Designing a minibinder against a MarR family regulator

Let's begin with the surface the binder covers. Our target, a MarR family transcriptional regulator from Bacillota, offers a largely helical patch of aromatic and aliphatic side chains, bordered by histidines and mostly positive charges. Every structure and binding outcome here comes from computational prediction, and none has been measured.

Here is the target: MMPPKTIGHEVKSLSNLIRRYLHESAKNTELEDLTAMQGWIIAYLYHRGNGQEIFQRDIEKKFDVRRSTVTGVLKLMEQKGLITREPVEHDARLKSLKLTPKAVSLHEMVMQKFEEVENKLRSGLTEEEIEAFFEIIDKIKGNITR

And here is the starting binder, 87 residues long: RRSRREAIRRLEDALYEMDWMLFFYGLGDDDTEYDRALSRFERRIRELAASGGDLSDEEVEELLEEVRDAADDAMSRYLRRRGRRRR

This is the structural model for those sequences.
């Protein structure tokens, strides 16, 4: 017998709707043309580039990706104005990867869209309803991760 | 020194950022190693929030690095799966 509604269906449906909404909001913006790897390289440089110099070999090691693949991705990112290669002060032959202001703005736009979606999901809900929702979700997760 | 509340907020924000990025790009689906890491970080953050002790900047930065490393590892696994499917 099929129940009138199933938790599994509703969770799957909601997840699909959220992902579709995010992708629709990225259409006709510069975000639409970023690949997953380009987006992750931007995030990686965004969070780590202020504390240290980051080189192509660091990307190769971190993501366990062949040099030729990384070279191609970085070249395209450079052509798109997302990164620059800049000589380091102690050895001008070494070139570190730096985000351009364009790439910084793209990363921050992505973060803003995530925040906007979360706010939209909470719209019309009370704090009590949100707390109850999280408690219910925790119980469901507990039922299937034992 | 950062306030305890602010430090917990930074850790939560980093966790949500990485999880949202994986979700947006269709990564991390069917990635058991990432799911386990996420559960450990959520538990660790809850324990830190409950402990009442001071959080040093070094401890916060180390945990931030661990969160980002887990997300990067998920990306690496995704790229390996794409390479295998083309062979």
């Amino acid at each position: 017998m099929m129940p009138p509604k199933t938790i599994g269906h509703e969770v799957k449906s909601l997840s699909n709707l959220i992902r579709r909404y995010l992708h629709e909001s990225a259409k006709n913006t510069e975000l639409e043309d970023l690949t997953a790897m380009q987006g992750w390289i931007i995030a990686y440089l965004y969070h780590r580039g202020n504390g240290q110099e980051i080189f192509q070999r660091d990307i190769e090691k971190k993501f366990d990706v062949r040099r030729s693949t990384v070279t191609g991705v970085l070249k395209l990112m450079e052509q798109k104005g997302l990164i620059t290669r800049e000589p380091v002060e102690h050895d001008a032959r070494l070139k570190s990867l730096k985000l351009t202001p364009k790439a910084v703005s793209l990363h921050e736009m992505v973060m803003q869209k995530f925040e906007e979606v979360e706010n939209k999901l909470r719209s019309g809900l009370t704090e009590e309803e949100i707390e109850a929702f999280f408690e219910i979700i925790d119980k469901i997760k507990g039922n299937i991760t034992r | 020194r950062r306030s305890r509340r602010e430090a917990i907020r930074r850790l939560e924000d980093a966790l949500y950022e990485m999880d949202w990025m994986l979700f947006f790009y269709g990564l991390g689906d069917d990635d058991t190693e990432y799911d386990r890491a996420l559960s450990r970080f959520e538990r660790r953050i809850r324990e830190l929030a409950a402990s009442g002790g001071d959080l040093s900047d070094e401890e916060v930065e180390e945990l931030l690095e661990e969160v980002r490393d887990a997300a990067d590892d998920a990306m690496s696994r995704y790229l390996r799966r794409r390479g295998r499917r083309r062979r």

The binder's first helix lies against target residues including I18, L22, W40 and F114. Its third helix covers the target's W40 and F63 and pairs acidic side chains with R48 and K62. Edits are always to the binder, and we compare each mutant with the parent sequence, meaning the best design so far.

We start with W20F/F24A/A71T. On the first helix, W20 rests against the target's I18, L22, F114 and V117, while F24 meets its L22, H23 and F114 and makes a backbone hydrogen bond to H23. On the third, A71 touches target W40. This mutant, modelled with the target, is seemingly a weaker binder. F20 keeps only F114, A24 merely grazes the target, and T71 stays on W40. Lost hydrophobic burial is the likely cause, though we cannot separate the edits.

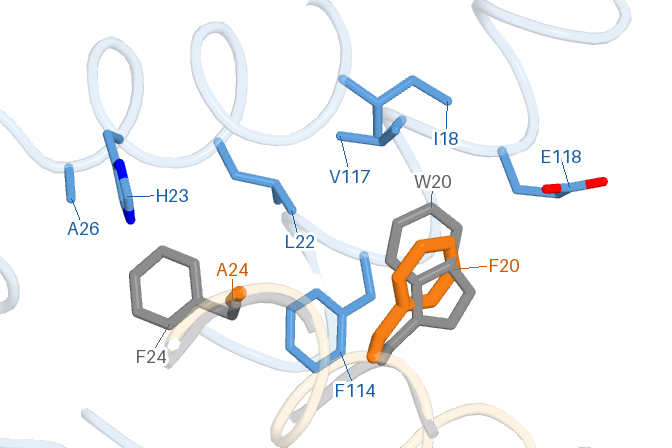
W20F/F24A near target I18, L22, H23 and F114, with old side chains gray, new ones orange and target residues blue. Here and below, any dashes link polar atoms that lie close in one sampled model; some don't hold up in repeat predictions, and the text doesn't count them.

Now take S76A. This third-helix serine sits against target F63 and hydrogen bonds to its backbone. The edit seems to leave predicted affinity intact. Alanine loses the bond but still touches F63, suggesting that the bond adds little.

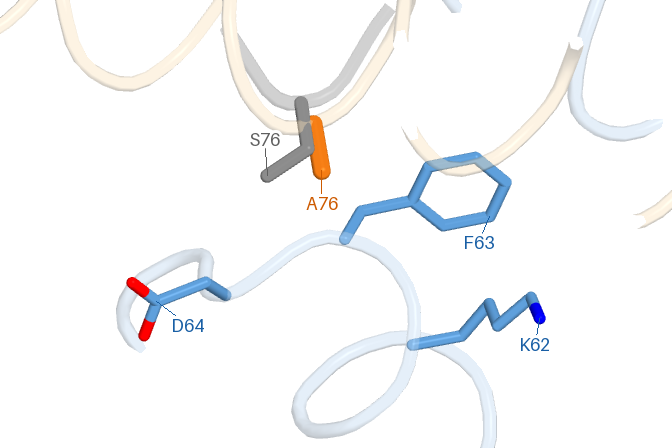
S76A beside target K62, F63 and D64.

What about E65Q, which neutralizes a third-helix glutamate salt-bridged to target R48? By prediction, the binder may well bind just as before. Glutamine hardly reaches R48, so the bridge looks dispensable, perhaps because water competes well for both charges.

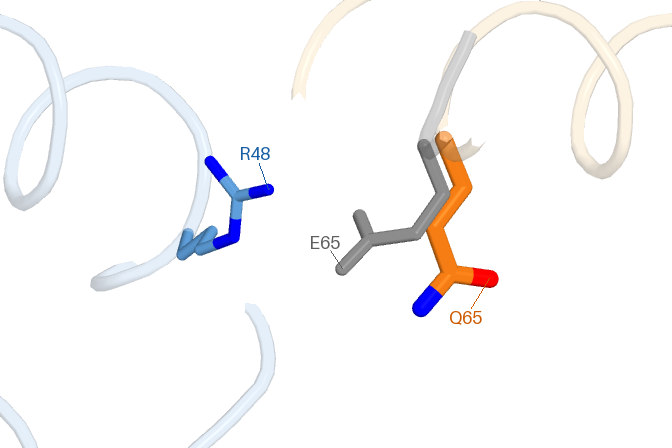
E65Q beside target R48.

In Y25A/D29Q/E65W, we replace a first-helix tyrosine lying on target A36, a loop aspartate paired with target R19, and that same glutamate. What this does, basically, is reduce predicted binding. A25 and Q29 only brush their former partners, while W65 lies against R48 without a salt bridge. Losing the tyrosine's packing along with these charge pairs may outweigh anything tryptophan adds.

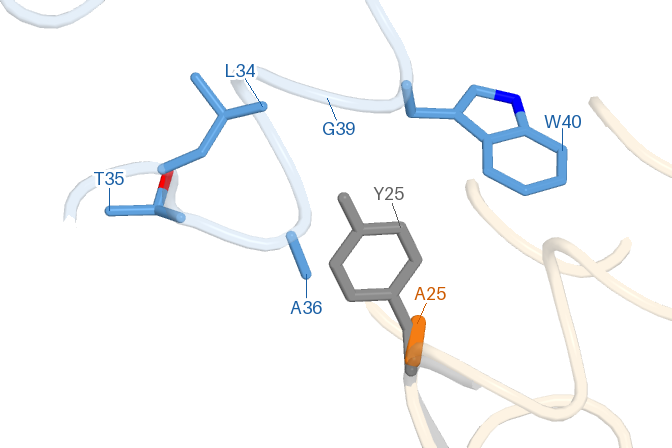
Y25A near target A36, G39 and W40.

Next comes M21F/L27K/S76W. M21, on the first helix, nestles among the target's W40, A43, M111 and F114. Loop residue L27 has no consistent partner, and S76 meets target F63. Should these edits be adopted, the target is expected to be held more weakly. F21 trades A43 for target H107 and V110, K27 skims target R19, and W76 spreads over target M37, F63 and V65. Meanwhile binder E17 loses its hydrogen bond to target H107 and its packing against H47 and M111. Possibly the added bulk displaces a well-seated neighbor.

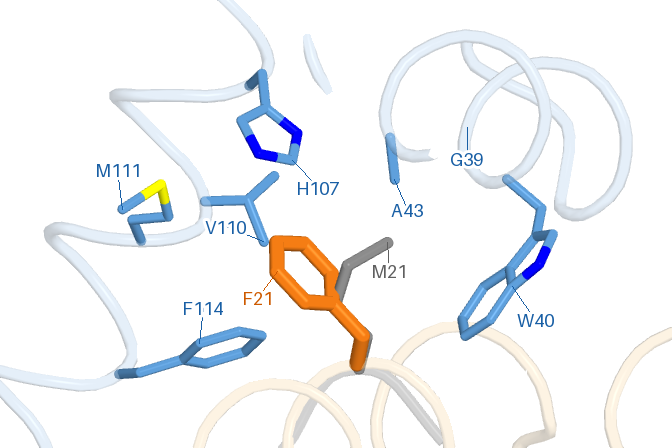
M21F among target W40, A43, H107, M111 and F114.

Consider L22D/Y25D/E65R. The binder's L22 and Y25, on the first helix, touch target W40 and A36 respectively, and E65 pairs with target R48. Modelled in the complex, this mutant appears to be a far weaker binder. D22 and R65 find no lasting contact, although D25 stays on A36 and hydrogen bonds to W40. Acids probably pay heavily to shed water beside this nonpolar patch, and R65 may be repelled by R48.

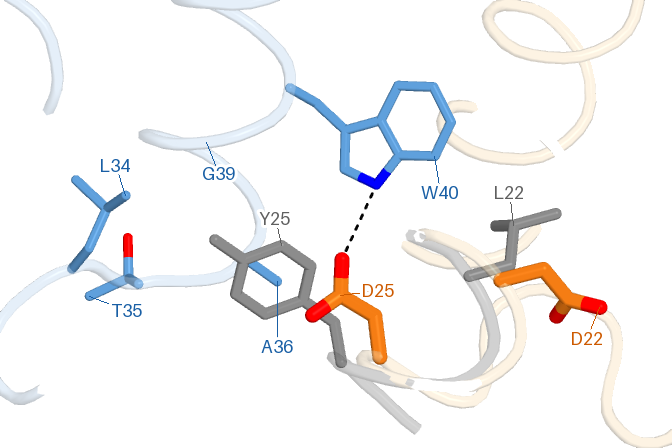
L22D/Y25D near target A36, G39 and W40.

Y25K/E65D/D72T revisits the contacts with target A36 and R48, and also changes third-helix D72, which lies against target Y44, K62 and F63 and pairs with R48. The combination seems to diminish predicted affinity. K25 keeps A36 and bonds to the backbone of target L34, and D65 retains its bridge. T72 loses Y44 and R48, so thinner contact there may contribute, as may removing the ring at 25.

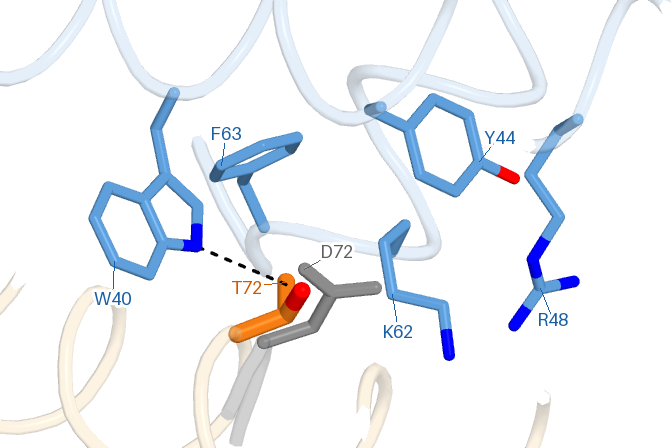
D72T among target Y44, R48, K62 and F63.

Now we see E65D alone, shortening the acid that pairs with target R48. In the model, the binder may well hold on as it did before. Here aspartate scarcely reaches R48, again suggesting a dispensable bridge. It also points to Y25K, D72T or both as the trouble in the previous mutant.

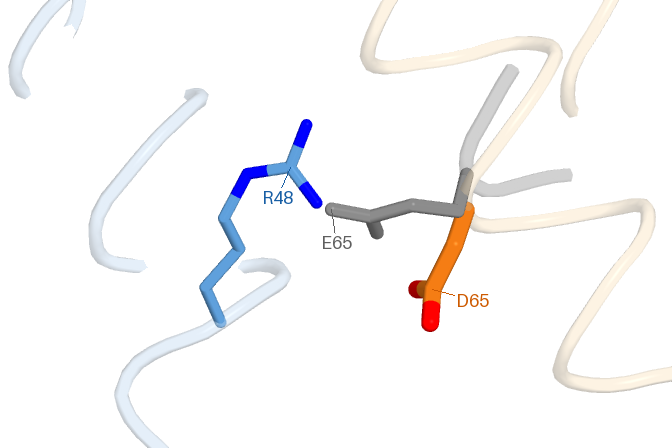
E65D beside target R48.

We turn to R68L/D69Q/R87Y. On the third helix, R68 touches and hydrogen bonds to target H47, and D69 forms salt bridges with target R48 and K62. The terminal R87 sits near the target's similarly charged R66. Basically, these edits reduce computed binding. L68 keeps H47 without the bond, Q69 only hydrogen bonds to K62, Y87 has no stable partner, and binder R80 loses its bridge to target D64. The polar losses plausibly outweigh any relief from repulsion.

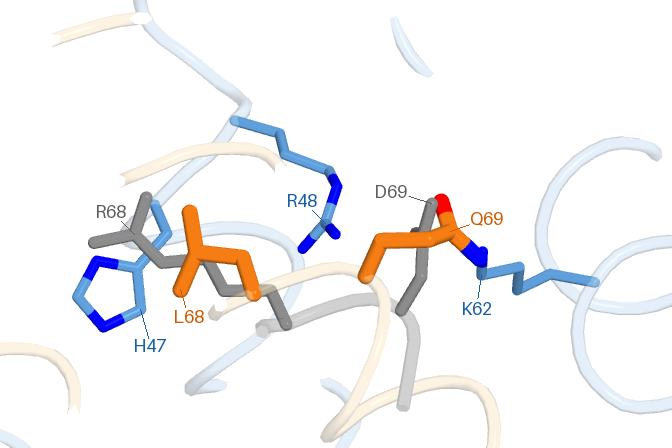
R68L/D69Q near target H47, R48 and K62.

M75F changes a third-helix methionine lying across the target's A36, W40 and F63. Should we adopt it, the target is predicted to be held more tightly. Phenylalanine keeps those partners and adds target M37, and its rigid ring probably fills this aromatic patch better. The gain comes even though binder D29 loses its bridge to target R19 and binder L79 leaves target V65. We carry M75F forward into the parent sequence.

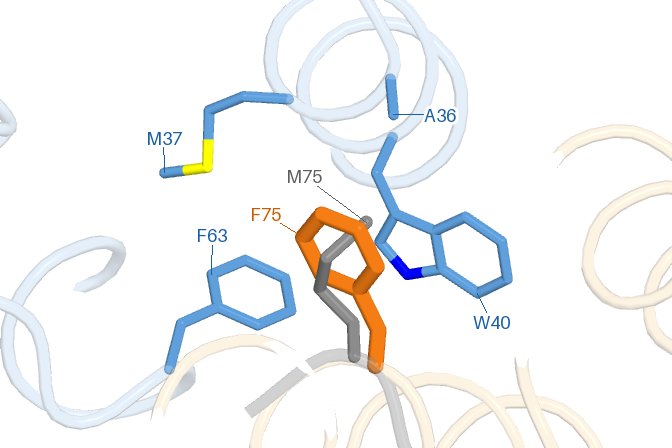
M75F among target A36, M37, W40 and F63.

On that background, R80K swaps the third-helix arginine paired with target D64. The modelled mutant is seemingly no different as a binder. Lysine preserves the salt bridge and rests against D64, so either positive side chain appears to serve. We keep arginine.

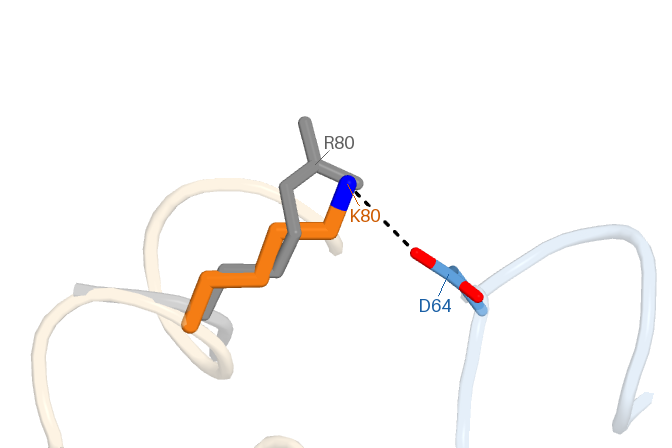
R80K beside target D64.

Then we have M21F/E65D/R86K. M21 now touches target W40, A43 and F114, E65 pairs with target R48, and R86, in the tail, has no regular contact. These edits seem to lower predicted affinity. F21 adds target G39 and V110, D65 loses the bridge, and K86 stays free. Binder E17 again loses packing against target H47. Since E65D was neutral earlier and R86K is conservative, suspicion falls on the ring at 21, which may fit less comfortably than flexible methionine.

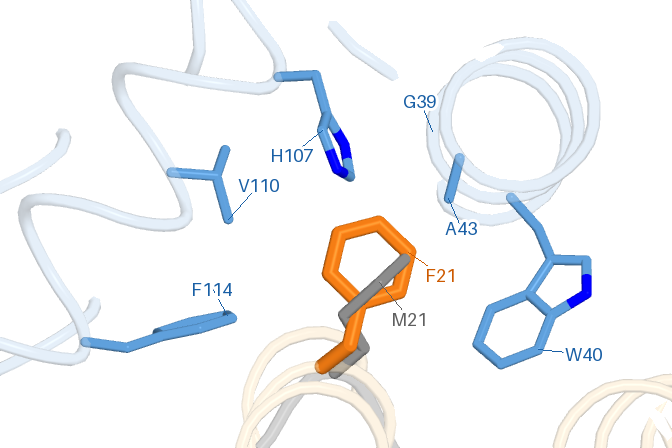
M21F among target G39, W40, A43, V110 and F114.

Look next at D29E/D72Y/F75V. D29 now only grazes target R19. D72 hydrogen bonds to target W40, pairs with R48 and touches K62 and F63, while F75 covers target A36, M37, W40 and F63. With these edits, the prediction goes, the binder may well bind more avidly. The longer E29 bridges to R19, Y72 lies against target W40, Y44, K62 and F63, and V75 keeps W40 and F63. Perhaps valine makes room for tyrosine to join the aromatic cluster, but no edit can claim the credit alone. This mutant becomes the parent sequence.

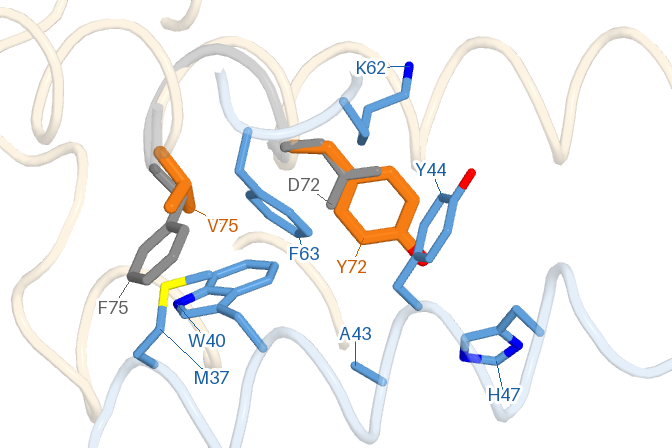
D72Y/F75V among target W40, Y44, K62 and F63.

L22A/Y72D/S76A trims the binder's leucine on target W40, exchanges the tyrosine in that cluster for aspartate, and replaces the serine bonded to target F63. What this does is cut predicted binding sharply. A22 hardly meets W40, D72 regains target R48 but loses W40, and A76 touches F63 without the bond. Binder M18 also leaves W40. With S76A neutral earlier, uncovering W40 is a reasonable explanation.

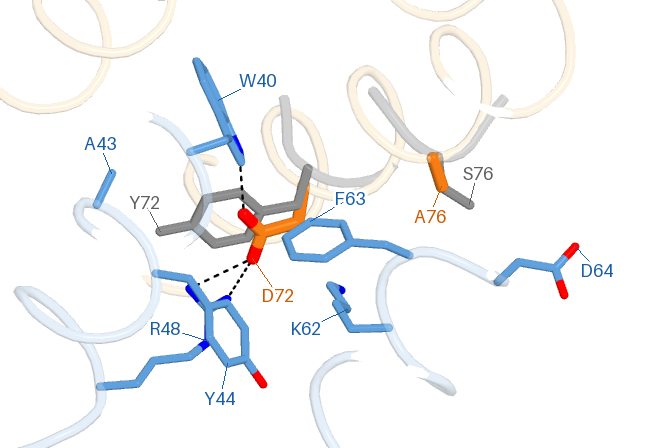
Y72D/S76A near target W40, Y44, R48 and F63.

In M21Y/L27F/D69W, the outgoing methionine touches target W40 and F114, the loop leucine now touches target A36 and W40, and the aspartate pairs with target R48 and K62. Should we take these edits, the expected hold on the target is far weaker. Y21 makes wider contact, including a hydrogen bond to target H107, F27 keeps the same partners, and W69 leans on R48 and K62 without balancing their charge. Crowding at 21 and the missing salt bridges could both contribute.

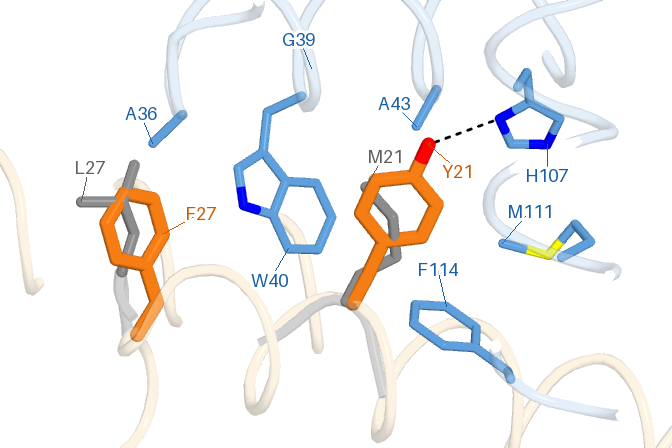
M21Y/L27F near target A36, W40, H107 and F114.

W20N puts a small polar residue in place of the tryptophan covering target I18, L22, F114 and V117. It seems to leave computed affinity intact. Yet asparagine retains only F114, so the contacts do not explain the result. It does hint that F24A or A71T mattered more than W20F in our first mutant, although the background differs. We keep tryptophan.

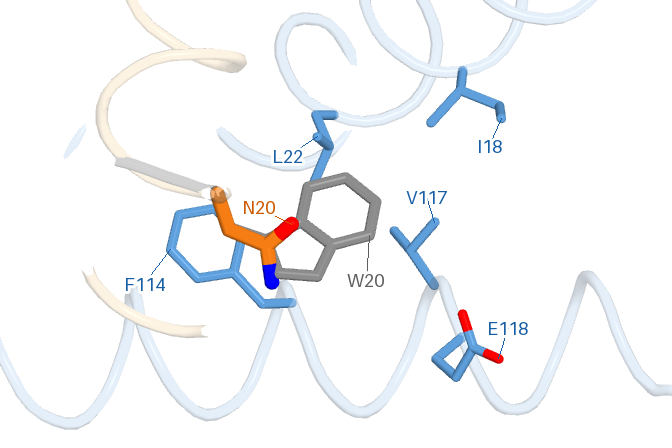
W20N near target I18, L22, F114 and V117.

E65Q returns, now replacing a glutamate with no persistent target contact. As modelled, the binder may well bind just as before. Glutamine only skims target R48, consistent with a peripheral position, and the parent sequence stands.

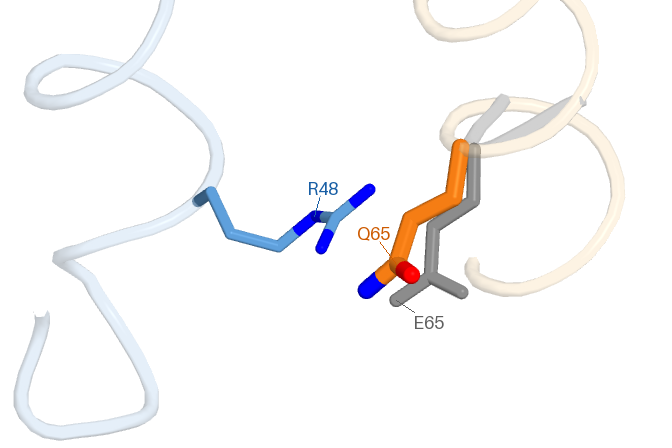
E65Q near target R48.

The best design, then, differs from the start by D29→E/D72→Y/M75→V. It is predicted to bind far better than the starting binder, and its interface is modelled with confidence.

Here is its sequence: RRSRREAIRRLEDALYEMDWMLFFYGLGEDDTEYDRALSRFERRIRELAASGGDLSDEEVEELLEEVRDAAYDAVSRYLRRRGRRRR

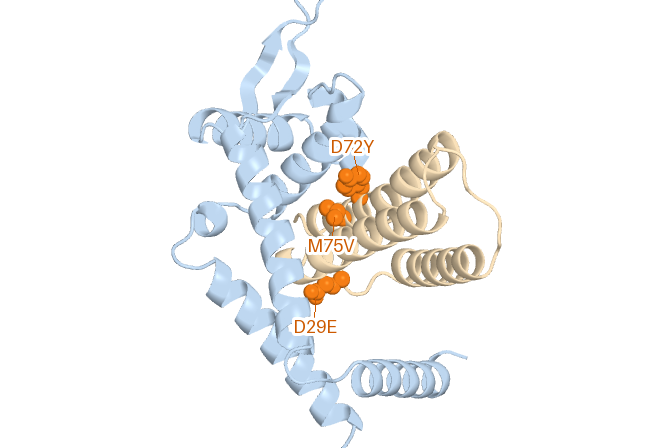
The whole final complex, with the target pale blue, the binder pale orange and the side chains changed from the start as orange spheres.

So what does this target want? The predictions favor, above all, nonpolar cover for its W40 and the nearby A36, Y44 and F63. The binder supplies that through M18, M21, L22, Y25 and L27 from the first helix and its loop, and A71, Y72 and V75 from the third helix. Both improvements bring an aromatic ring against target W40 and F63, either as phenylalanine at 75 or as tyrosine at 72 alongside valine at 75. Binder F23 and F24 extend the cover toward target L22 and F114.

Around that core, the favored design keeps binder E17 and R68 hydrogen bonded to target H47, an acid at 69 for target R48 and K62, glutamate at 29 for target R19, and a positive residue at 80 for target D64. Binder positions 20, 65 and 76 tolerate the single edits we have seen.

The cautions come from combined edits, so they are less certain. The predictions favor keeping methionine over an aromatic ring at binder position 21, retaining the charge at 69, and avoiding small replacements at 24 and small or charged ones at 22 and 25.